User: What chemical problem does this site on an archease domain-containing protein from Chloroflexota pose for a nanobody?
Target: MVRPPAFEELDHTADLALLIRGATLPELFVNAARAMFAQMTDQEPGQPAVKRRVRVTGIDVESLLVAWLNELLFLSETKREVYSGFQIHSLSARELRATVKGGPSAELDLLIKSATFHNLTVEAGPEGFQATVVLDV
Starting nanobody: EVQLVESGGGLVQAGGSLGLSCSASGLTSGPIRSGWYRQAPGKQREFVARIRRVGYTYYADTVKGRFTISRDNAKNTVYLQMNSLKPEDTAVYYCSSLGSNFERYWGQGTLVTVSS

In silico complex, binder last:
């Protein structure tokens, strides 16, 4: 049986819209982060040289997802890093804790300003979770 | 099995034109974040052009205005039209595509030689 796509790029006139899927909520968050960084560079990371612990809070799953992605963008910009490995340690209604792994960023060929709340809904279904994330580019 | 197959490489005089194509098979959602890269002898592989599913294009500064990337989604094919070619464009050109589970696929490469 073919594995469902972890992400798809959707039609959008100005921004980057990604449909993200995951069998579990932690998987959805991991796939969202992986898809976001995969849009910024084609460089495959070697062995990770850097590990970072990440903690974000929110009031619902949608706000946690946005906080997660925006914290990763902030770290990527301030540390000059790109991340390719993601491990969620805990994910509750209000808090996410994770470790991310990556290395020094090369020249990025797409800059993402932020993840947005635009029409964001995390939907549960028989095959797991999905969400469409619009990234401001 | 995913396969990317380039064609269209060859020898061309400076100032000439050449069109490359890259056919993709085995990708369940079609080619995603598709692009062209090149590697000249003794140099690192470098980005040339990228096209998103919805047709937005991105080019390396060294090729802007001379190269055009396009796609035909019905044929799962990505094209690179190269005009005003220079000897420094000589390289093996590779197409690349991202799979929907984060796999990066590469073609075998096609050699472009631009003589002065």
């Amino acid at each position: 049986m073919v594995r469902p796509p972890a992400f798809e790029e959707l039609d959008h006139t100005a921004d980057l819209a990604l449909l993200i899927r995951g069998a579990t909520l932690p998987e959805l968050f991991v796939n969202a982060a992986r898809a976001m960084f995969a849009q910024m560079t084609d460089q495959e990371p070697g062995q990770p040289a850097v590990k970072r612990r990440v903690r974000v809070t929110g009031i619902d799953v949608e706000s946690l997802l946005v906080a997660w992605l925006n914290e990763l963008l902030f770290l990527s910009e301030t540390k000059r890093e790109v991340y390719s490995g993601f491990q969620i340690h805990s994910l509750s209604a209000r808090e996410l804790r994770a470790t991310v792994k990556g290395g020094p960023s090369a020249e990025l060929d797409l800059l993402i300003k932020s993840a947005t709340f635009h029409n964001l809904t995390v939907e549960a279904g028989p095959e797991g979770f999905q969400a469409t994330v619009v990234l401001d580019v | 099995e995913v396969q990317l197959v380039e064609s269209g490489g060859g020898l061309v005089q400076a100032g000439g034109s050449l069109g490359l194509s890259c056919s993709a098979s085995g990708l369940t959602s079609g080619p995603i974040r598709s692009g062209w890269y090149r590697q000249a002898p003794g140099k690192q592989r470098e980005f040339v052009a990228r096209i998103r599913r919805v047709g937005y294009t991105y080019y390396a500064d060294t090729v802007k205005g001379r190269f055009t990337i396009s796609r035909d989604n019905a044929k799962n094919t990505v094209y690179l039209q190269m005009n005003s070619l220079k000897p420094e464009d000589t390289a093996v050109y590779y197409c690349s595509s991202l799979g929907s589970n984060f796999e990066r696929y590469w073609g075998q490469g096609t050699l472009v030689t631009v003589s002065s």

Reply: The site mixes acidic side chains, exposed backbone and nonpolar patches, so a binder must reconcile charge pairing with close packing. Initially, the nanobody's CDR1 and CDR2 arginines pair with target Glu9, Asp42 and Asp109, while CDR3 lies along target Pro5 to Phe7 and an adjacent helix. Numbering is sequential along each chain, without an antibody scheme. All structures, and all verdicts on whether binding rises, falls or holds, are computed rather than measured.

User: What do Ile32→Tyr in the binder's CDR1 and Leu98→Gly and Ser100→Thr in CDR3 do?

Reply: Predicted affinity is essentially unchanged, so the starting design stays. Ile32 and Leu98 pack against target Phe7; Tyr32 lies against Glu8 and Glu9 instead, and Gly98 makes no steady contact. Thr100 keeps serine's contacts with target Pro5 and Ala6 but loses the backbone hydrogen bond to Phe7. Gains and losses may cancel.

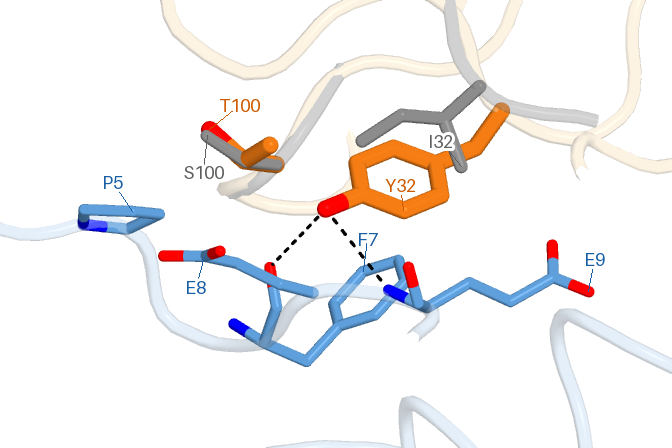
Ser100→Thr and Ile32→Tyr near target Pro5, Phe7, Glu8 and Glu9, with old side chains gray, new ones orange and target residues blue. Throughout, dashed lines are the polar contacts of just the one model drawn; the discussion ignores those that don't recur across predictions.

User: What about Arg33→Glu in CDR1, with Arg52→Leu and Tyr58→Arg in CDR2?

Reply: This variant is far inferior by the score and has no reliable pose. Arg33 normally pairs with target Asp42 and Asp109, and Arg52 with Glu9, while Tyr58 only grazes Asp109 and Leu110. Removing salt bridges and putting a carboxylate near acids probably hurts, though the individual effects are unresolved.

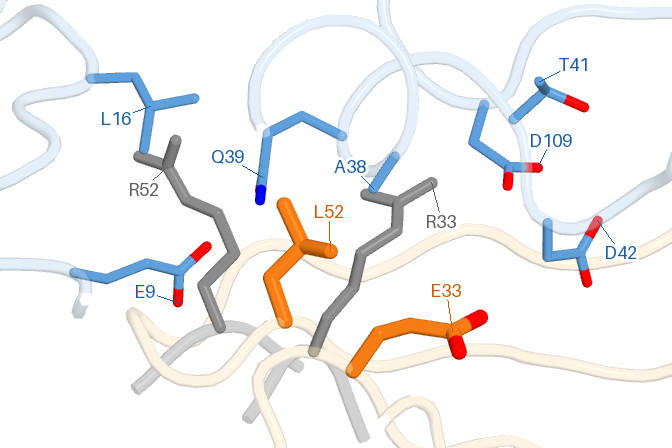
Arg33→Glu and Arg52→Leu with target Glu9, Asp42 and Asp109.

User: And Arg104→Lys in CDR3?

Reply: Predicted affinity increases greatly, making this the best design so far. Arginine forms a salt bridge with target Asp42; lysine hydrogen-bonds to that residue's backbone and pairs with Glu44. Binder framework Tyr37 also gains contacts with target Gln43 and Asp109, although CDR1 loses some. The smaller charged group may fit this acidic loop better.

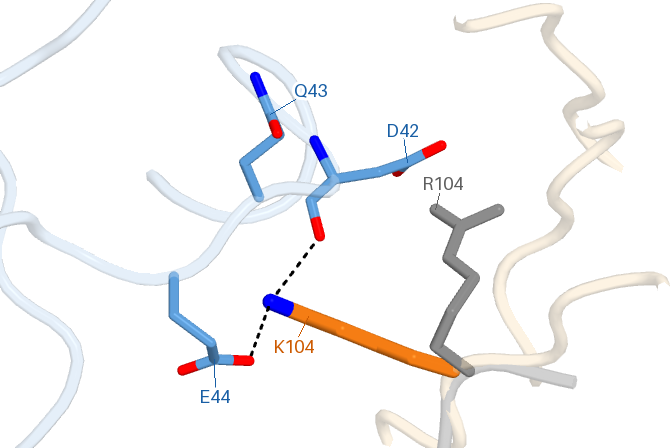
Arg104→Lys with target Asp42, Gln43 and Glu44.

User: With Lys104 in place, how does Arg52→Gln fare?

Reply: It is inferior by the score. Arg52 pairs with target Glu9, hydrogen-bonds to the Asp15 backbone and packs against Leu16 and Leu110. Glutamine hydrogen-bonds to Glu9 and Gln39, which apparently cannot replace arginine's charge and reach.

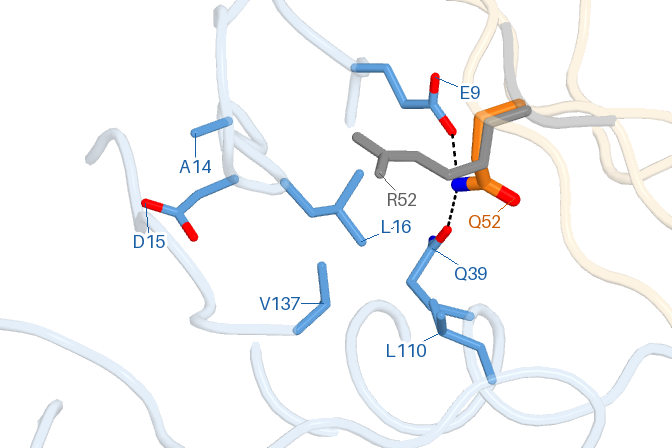
Arg52→Gln with target Glu9, Asp15, Leu16, Gln39 and Leu110.

User: What happens with Ser29→Asp in CDR1 and Tyr56→Arg in CDR2?

Reply: Predicted affinity decreases sharply, and the complex cannot be placed with confidence. Ser29 has no steady target contact, whereas Tyr56 rests on target Ala14. That makes losing the ring the likelier cause, but only by inference.

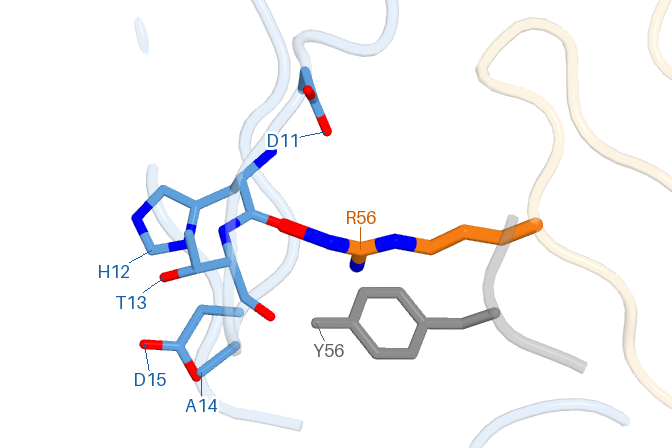
Tyr56→Arg beside target Asp11 to Asp15.

User: How about Pro31→Ser, Val54→Phe and Asn101→Trp, one in each CDR?

Reply: The variant is far inferior by the score, with no dependable pose. Pro31 has no lasting target contact, Val54 packs against target Glu9 and Asp11, and Asn101 touches Arg3 and hydrogen-bonds to the Ala6 backbone. Either new ring might crowd the interface, or losing proline might loosen CDR1.

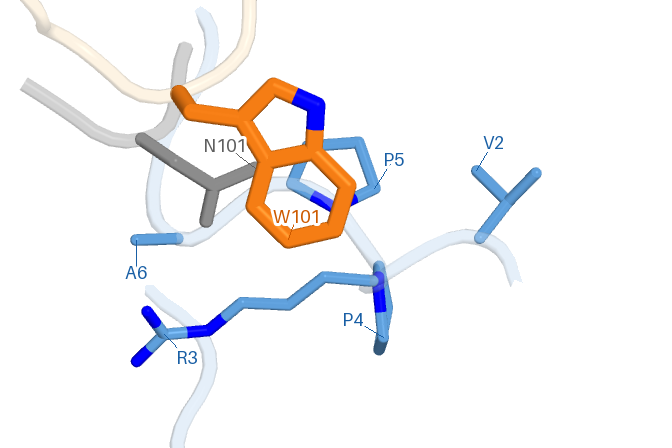
Asn101→Trp, overlaid on the earlier design's pose, beside target Val2 to Ala6.

User: And Arg33→Asp with Phe102→Trp in CDR3?

Reply: A large decrease in predicted affinity follows, and the pose is uncertain. Aspartate replaces a salt bridge to target Asp42 with possible repulsion. Phe102 nestles among target Ala6, Phe7, Asn31, Arg34 and Ala35, where tryptophan may be too bulky. Either could be responsible.

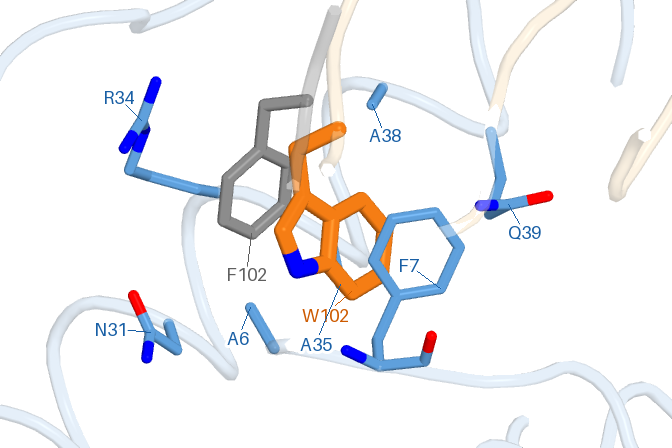
Phe102→Trp, overlaid on the earlier pose, with target Ala6, Phe7, Asn31, Arg34 and Ala35.

User: What does Val54→Phe do alongside Tyr58→Asn?

Reply: By the score, the pair is far inferior, and no convincing pose emerges. It enlarges the side chain against target Glu9 and Asp11 and removes the ring resting on Leu110, possibly disturbing CDR2 at both places.

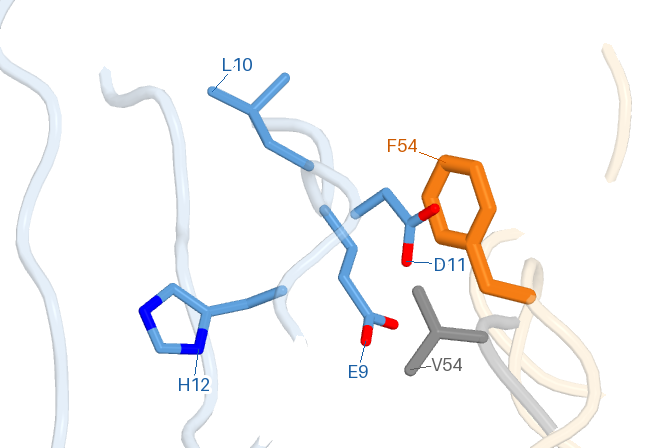
Val54→Phe beside target Glu9 to His12.

User: Suppose Val54→Phe, Tyr56→Arg and Asn101→Trp come together?

Reply: Predicted affinity decreases steeply, again without a reliable pose. The original residues touch target Glu9 and Asp11, Ala14, and Arg3 and Ala6, respectively. Those contacts do not reveal which substitution matters.

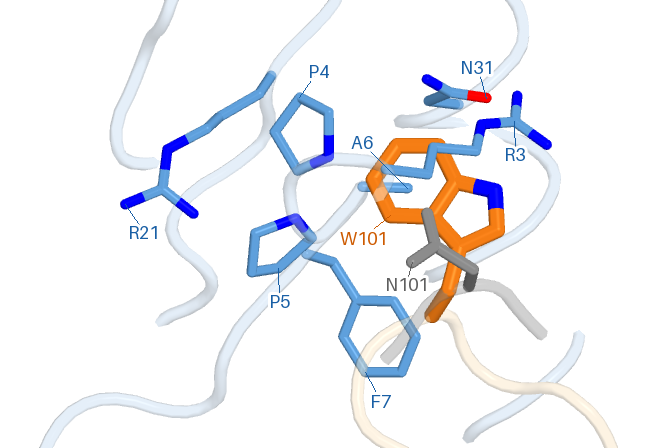
Asn101→Trp, overlaid on the earlier pose, near target Arg3 to Phe7 and Asn31.

User: What about Ser29→Asp with Asn101→Trp?

Reply: This pair is superior by the score and joins Lys104 in the best design so far. Tryptophan trades asparagine's hydrogen bond to target Ala6 for one to the Pro4 backbone, and spreads over Arg3, Pro5, Ala6, Glu27 and Asn31. Asp29, like serine, makes no steady contact. The broad ring plausibly supplies the gain, although neither substitution is tested alone.

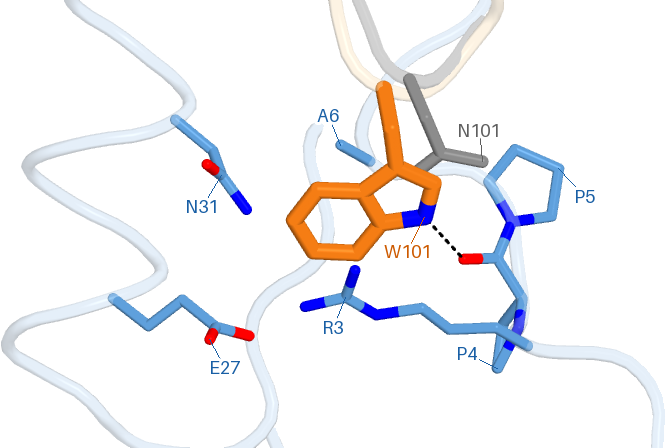
Asn101→Trp with target Arg3 to Ala6, Glu27 and Asn31.

User: On that design, what does Val54→Phe do alone?

Reply: Predicted affinity decreases greatly, and no trustworthy pose remains. Valine fits against target Glu9 and Asp11; with its present neighbors, the binder apparently cannot accommodate a ring there.

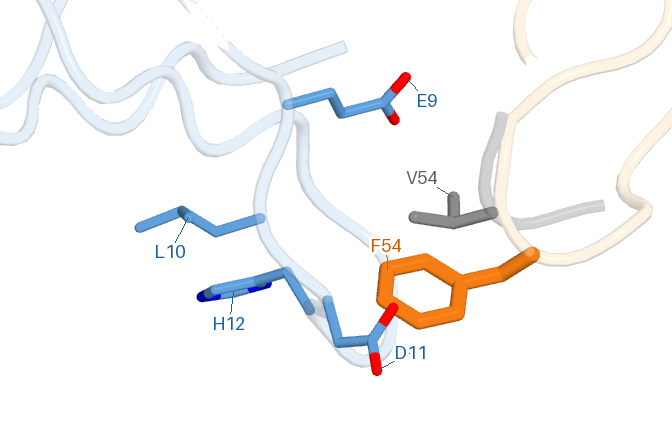
Val54→Phe, overlaid on the earlier pose, beside target Glu9 to His12.

User: And Ser100→Arg?

Reply: It is far inferior by the score, leaving the pose unresolved. Ser100 sits against target Pro5 and makes a backbone-to-backbone hydrogen bond with Ala6. So close an approach probably leaves little room for arginine, whereas small threonine appears in the earlier neutral variant.

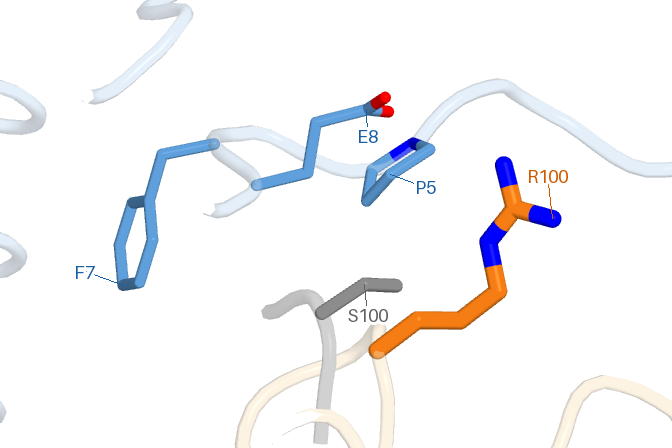
Ser100→Arg with target Pro5, Phe7 and Glu8.

User: What follows from Arg52→Thr, Arg53→Ser and Trp101→Asn?

Reply: Predicted affinity decreases substantially. Thr52 only brushes target Glu9, giving up the salt bridge and the Asp15 and Leu16 contacts, though Ser53 still hydrogen-bonds to Glu9. Asn101 replaces tryptophan's broad packing with a hydrogen bond to the target's Ala6 backbone. Losses in both loops probably contribute.

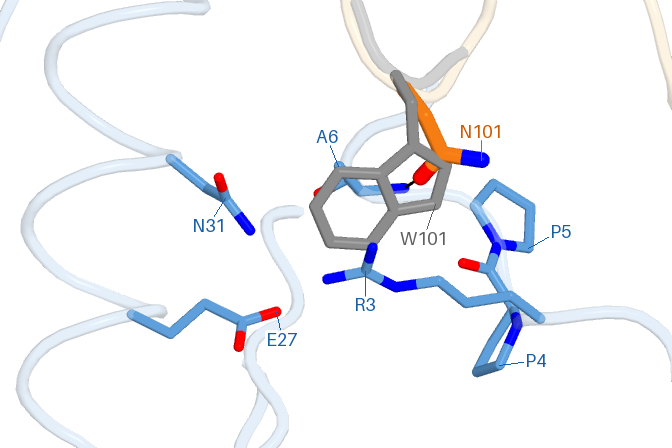
Trp101→Asn with target Arg3 to Ala6, Glu27 and Asn31.

User: How does Tyr56→Arg fare by itself?

Reply: The variant is far inferior by the score. Tyrosine packs on target Thr13 and hydrogen-bonds to its backbone; arginine instead pairs with Asp11 and bonds to the His12 backbone. Meanwhile, binder Arg52 and Arg53 lose hydrogen bonds to the target backbone, so the new salt bridge may come at the expense of CDR2's fit.

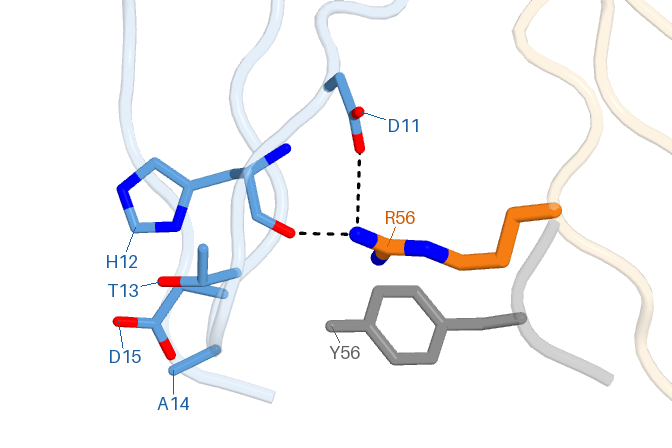
Tyr56→Arg beside target Asp11 to Asp15.

User: What about Arg33→Pro, Val54→Phe and Tyr56→Arg together?

Reply: Predicted affinity increases, and all three enter the best design so far. Pro33 gives up arginine's bonds to target Ala38 and Asp42. Phe54 adds target Leu10 to valine's contacts, and Arg56 hydrogen-bonds to the backbone of His12, Thr13 and Ala14. Binder Arg53 gains a salt bridge with target Glu8.

Each CDR2 substitution alone is strongly unfavorable, so their effects depend on context. Proline may let the loops settle differently, or the two may need each other; no variant separates these explanations.

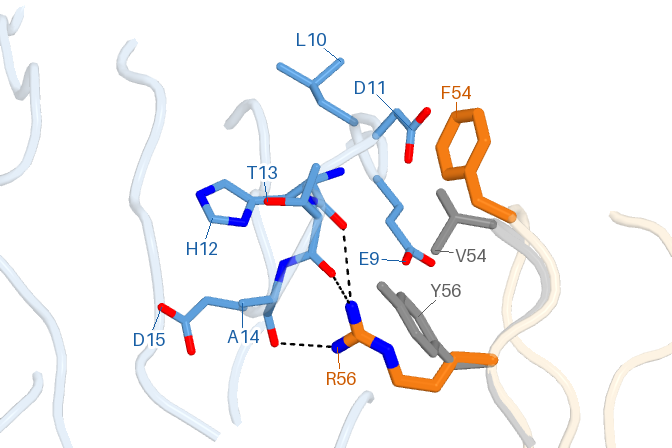
Tyr56→Arg and Val54→Phe along target Glu9 to Asp15.

User: From there, what does Arg50→Lys in CDR2 do?

Reply: Lysine is superior by the score and is kept in the best design so far. Arginine pairs with target Asp42 and Asp109. Lysine retains only the Asp109 bridge, but hydrogen-bonds to the Gln39 backbone and packs against Leu110, while binder Arg52 regains its bond to the target's Asp15 backbone. Fit seems to matter more than the number of salt bridges.

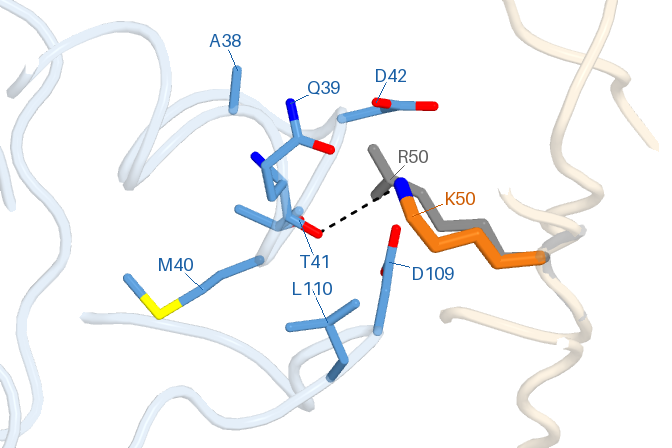
Arg50→Lys with target Gln39, Asp42, Asp109 and Leu110.

User: And Arg52→Ala?

Reply: Predicted affinity decreases. Alanine scarcely reaches target Glu9, losing the salt bridge, the Asp15 hydrogen bond and the Leu16 packing. As with glutamine, this suggests that the position benefits from a long, positive side chain.

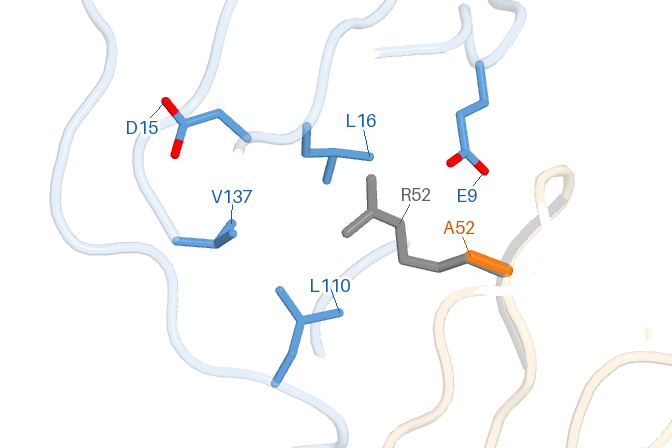
Arg52→Ala with target Glu9, Asp15, Leu16 and Leu110.

User: What about Phe54→Leu?

Reply: Leucine is far inferior by the score. It still touches target Glu9 and Asp11 but loses Leu10, and binder Arg53 loses its bridge to target Glu8. In this setting, the flat ring appears to support the loop's arrangement.

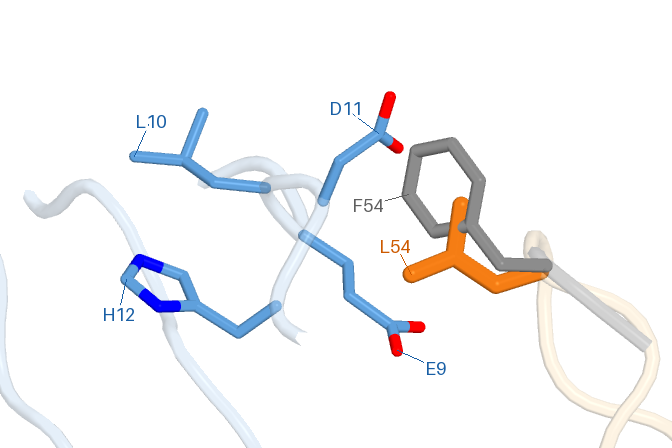
Phe54→Leu beside target Glu9 to His12.

User: Which design is best overall?

Reply: The one carrying Ser29→Asp, Arg33→Pro, Arg50→Lys, Val54→Phe, Tyr56→Arg, Asn101→Trp and Arg104→Lys. It is far superior to the start by the score, with a confidently predicted interface.
Final nanobody: EVQLVESGGGLVQAGGSLGLSCSASGLTDGPIPSGWYRQAPGKQREFVAKIRRFGRTYYADTVKGRFTISRDNAKNTVYLQMNSLKPEDTAVYYCSSLGSWFEKYWGQGTLVTVSS

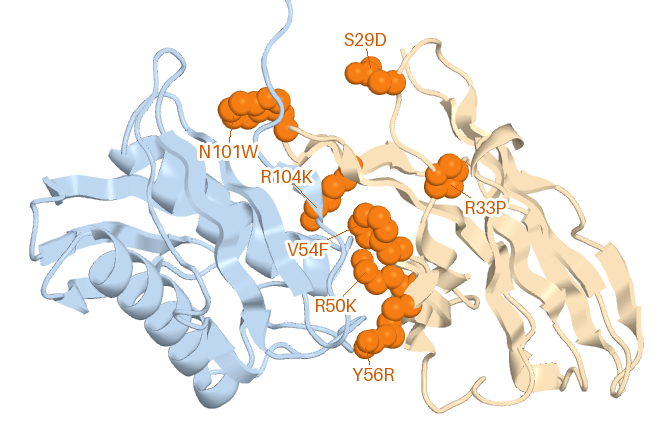
The final complex, with the target pale blue, the binder pale orange and side chains that differ from the start as orange spheres.

User: What does this target want from a binder?

Reply: The predictions favor positive side chains of the right shape against its acids: binder Lys50 at target Asp109, Arg52 at Glu9, and Lys104 by Asp42 and Glu44. Binder Arg53 meets target Glu8, and framework Tyr37, Arg45 and Trp106 add contacts around target Gln43.

They also favor a small residue at binder position 100 for backbone pairing, with aromatic Trp101 and Phe102 covering the target's N-terminal stretch and neighboring helix. Binder Phe54 and Arg56 are favored together, in the company of Pro33.

The predictions argue against arginine at binder position 100, shorter neutral residues at 52, leucine in place of Phe54, and introducing Phe54 or Arg56 alone. Acids at 33 also look risky, though they appear only alongside other substitutions.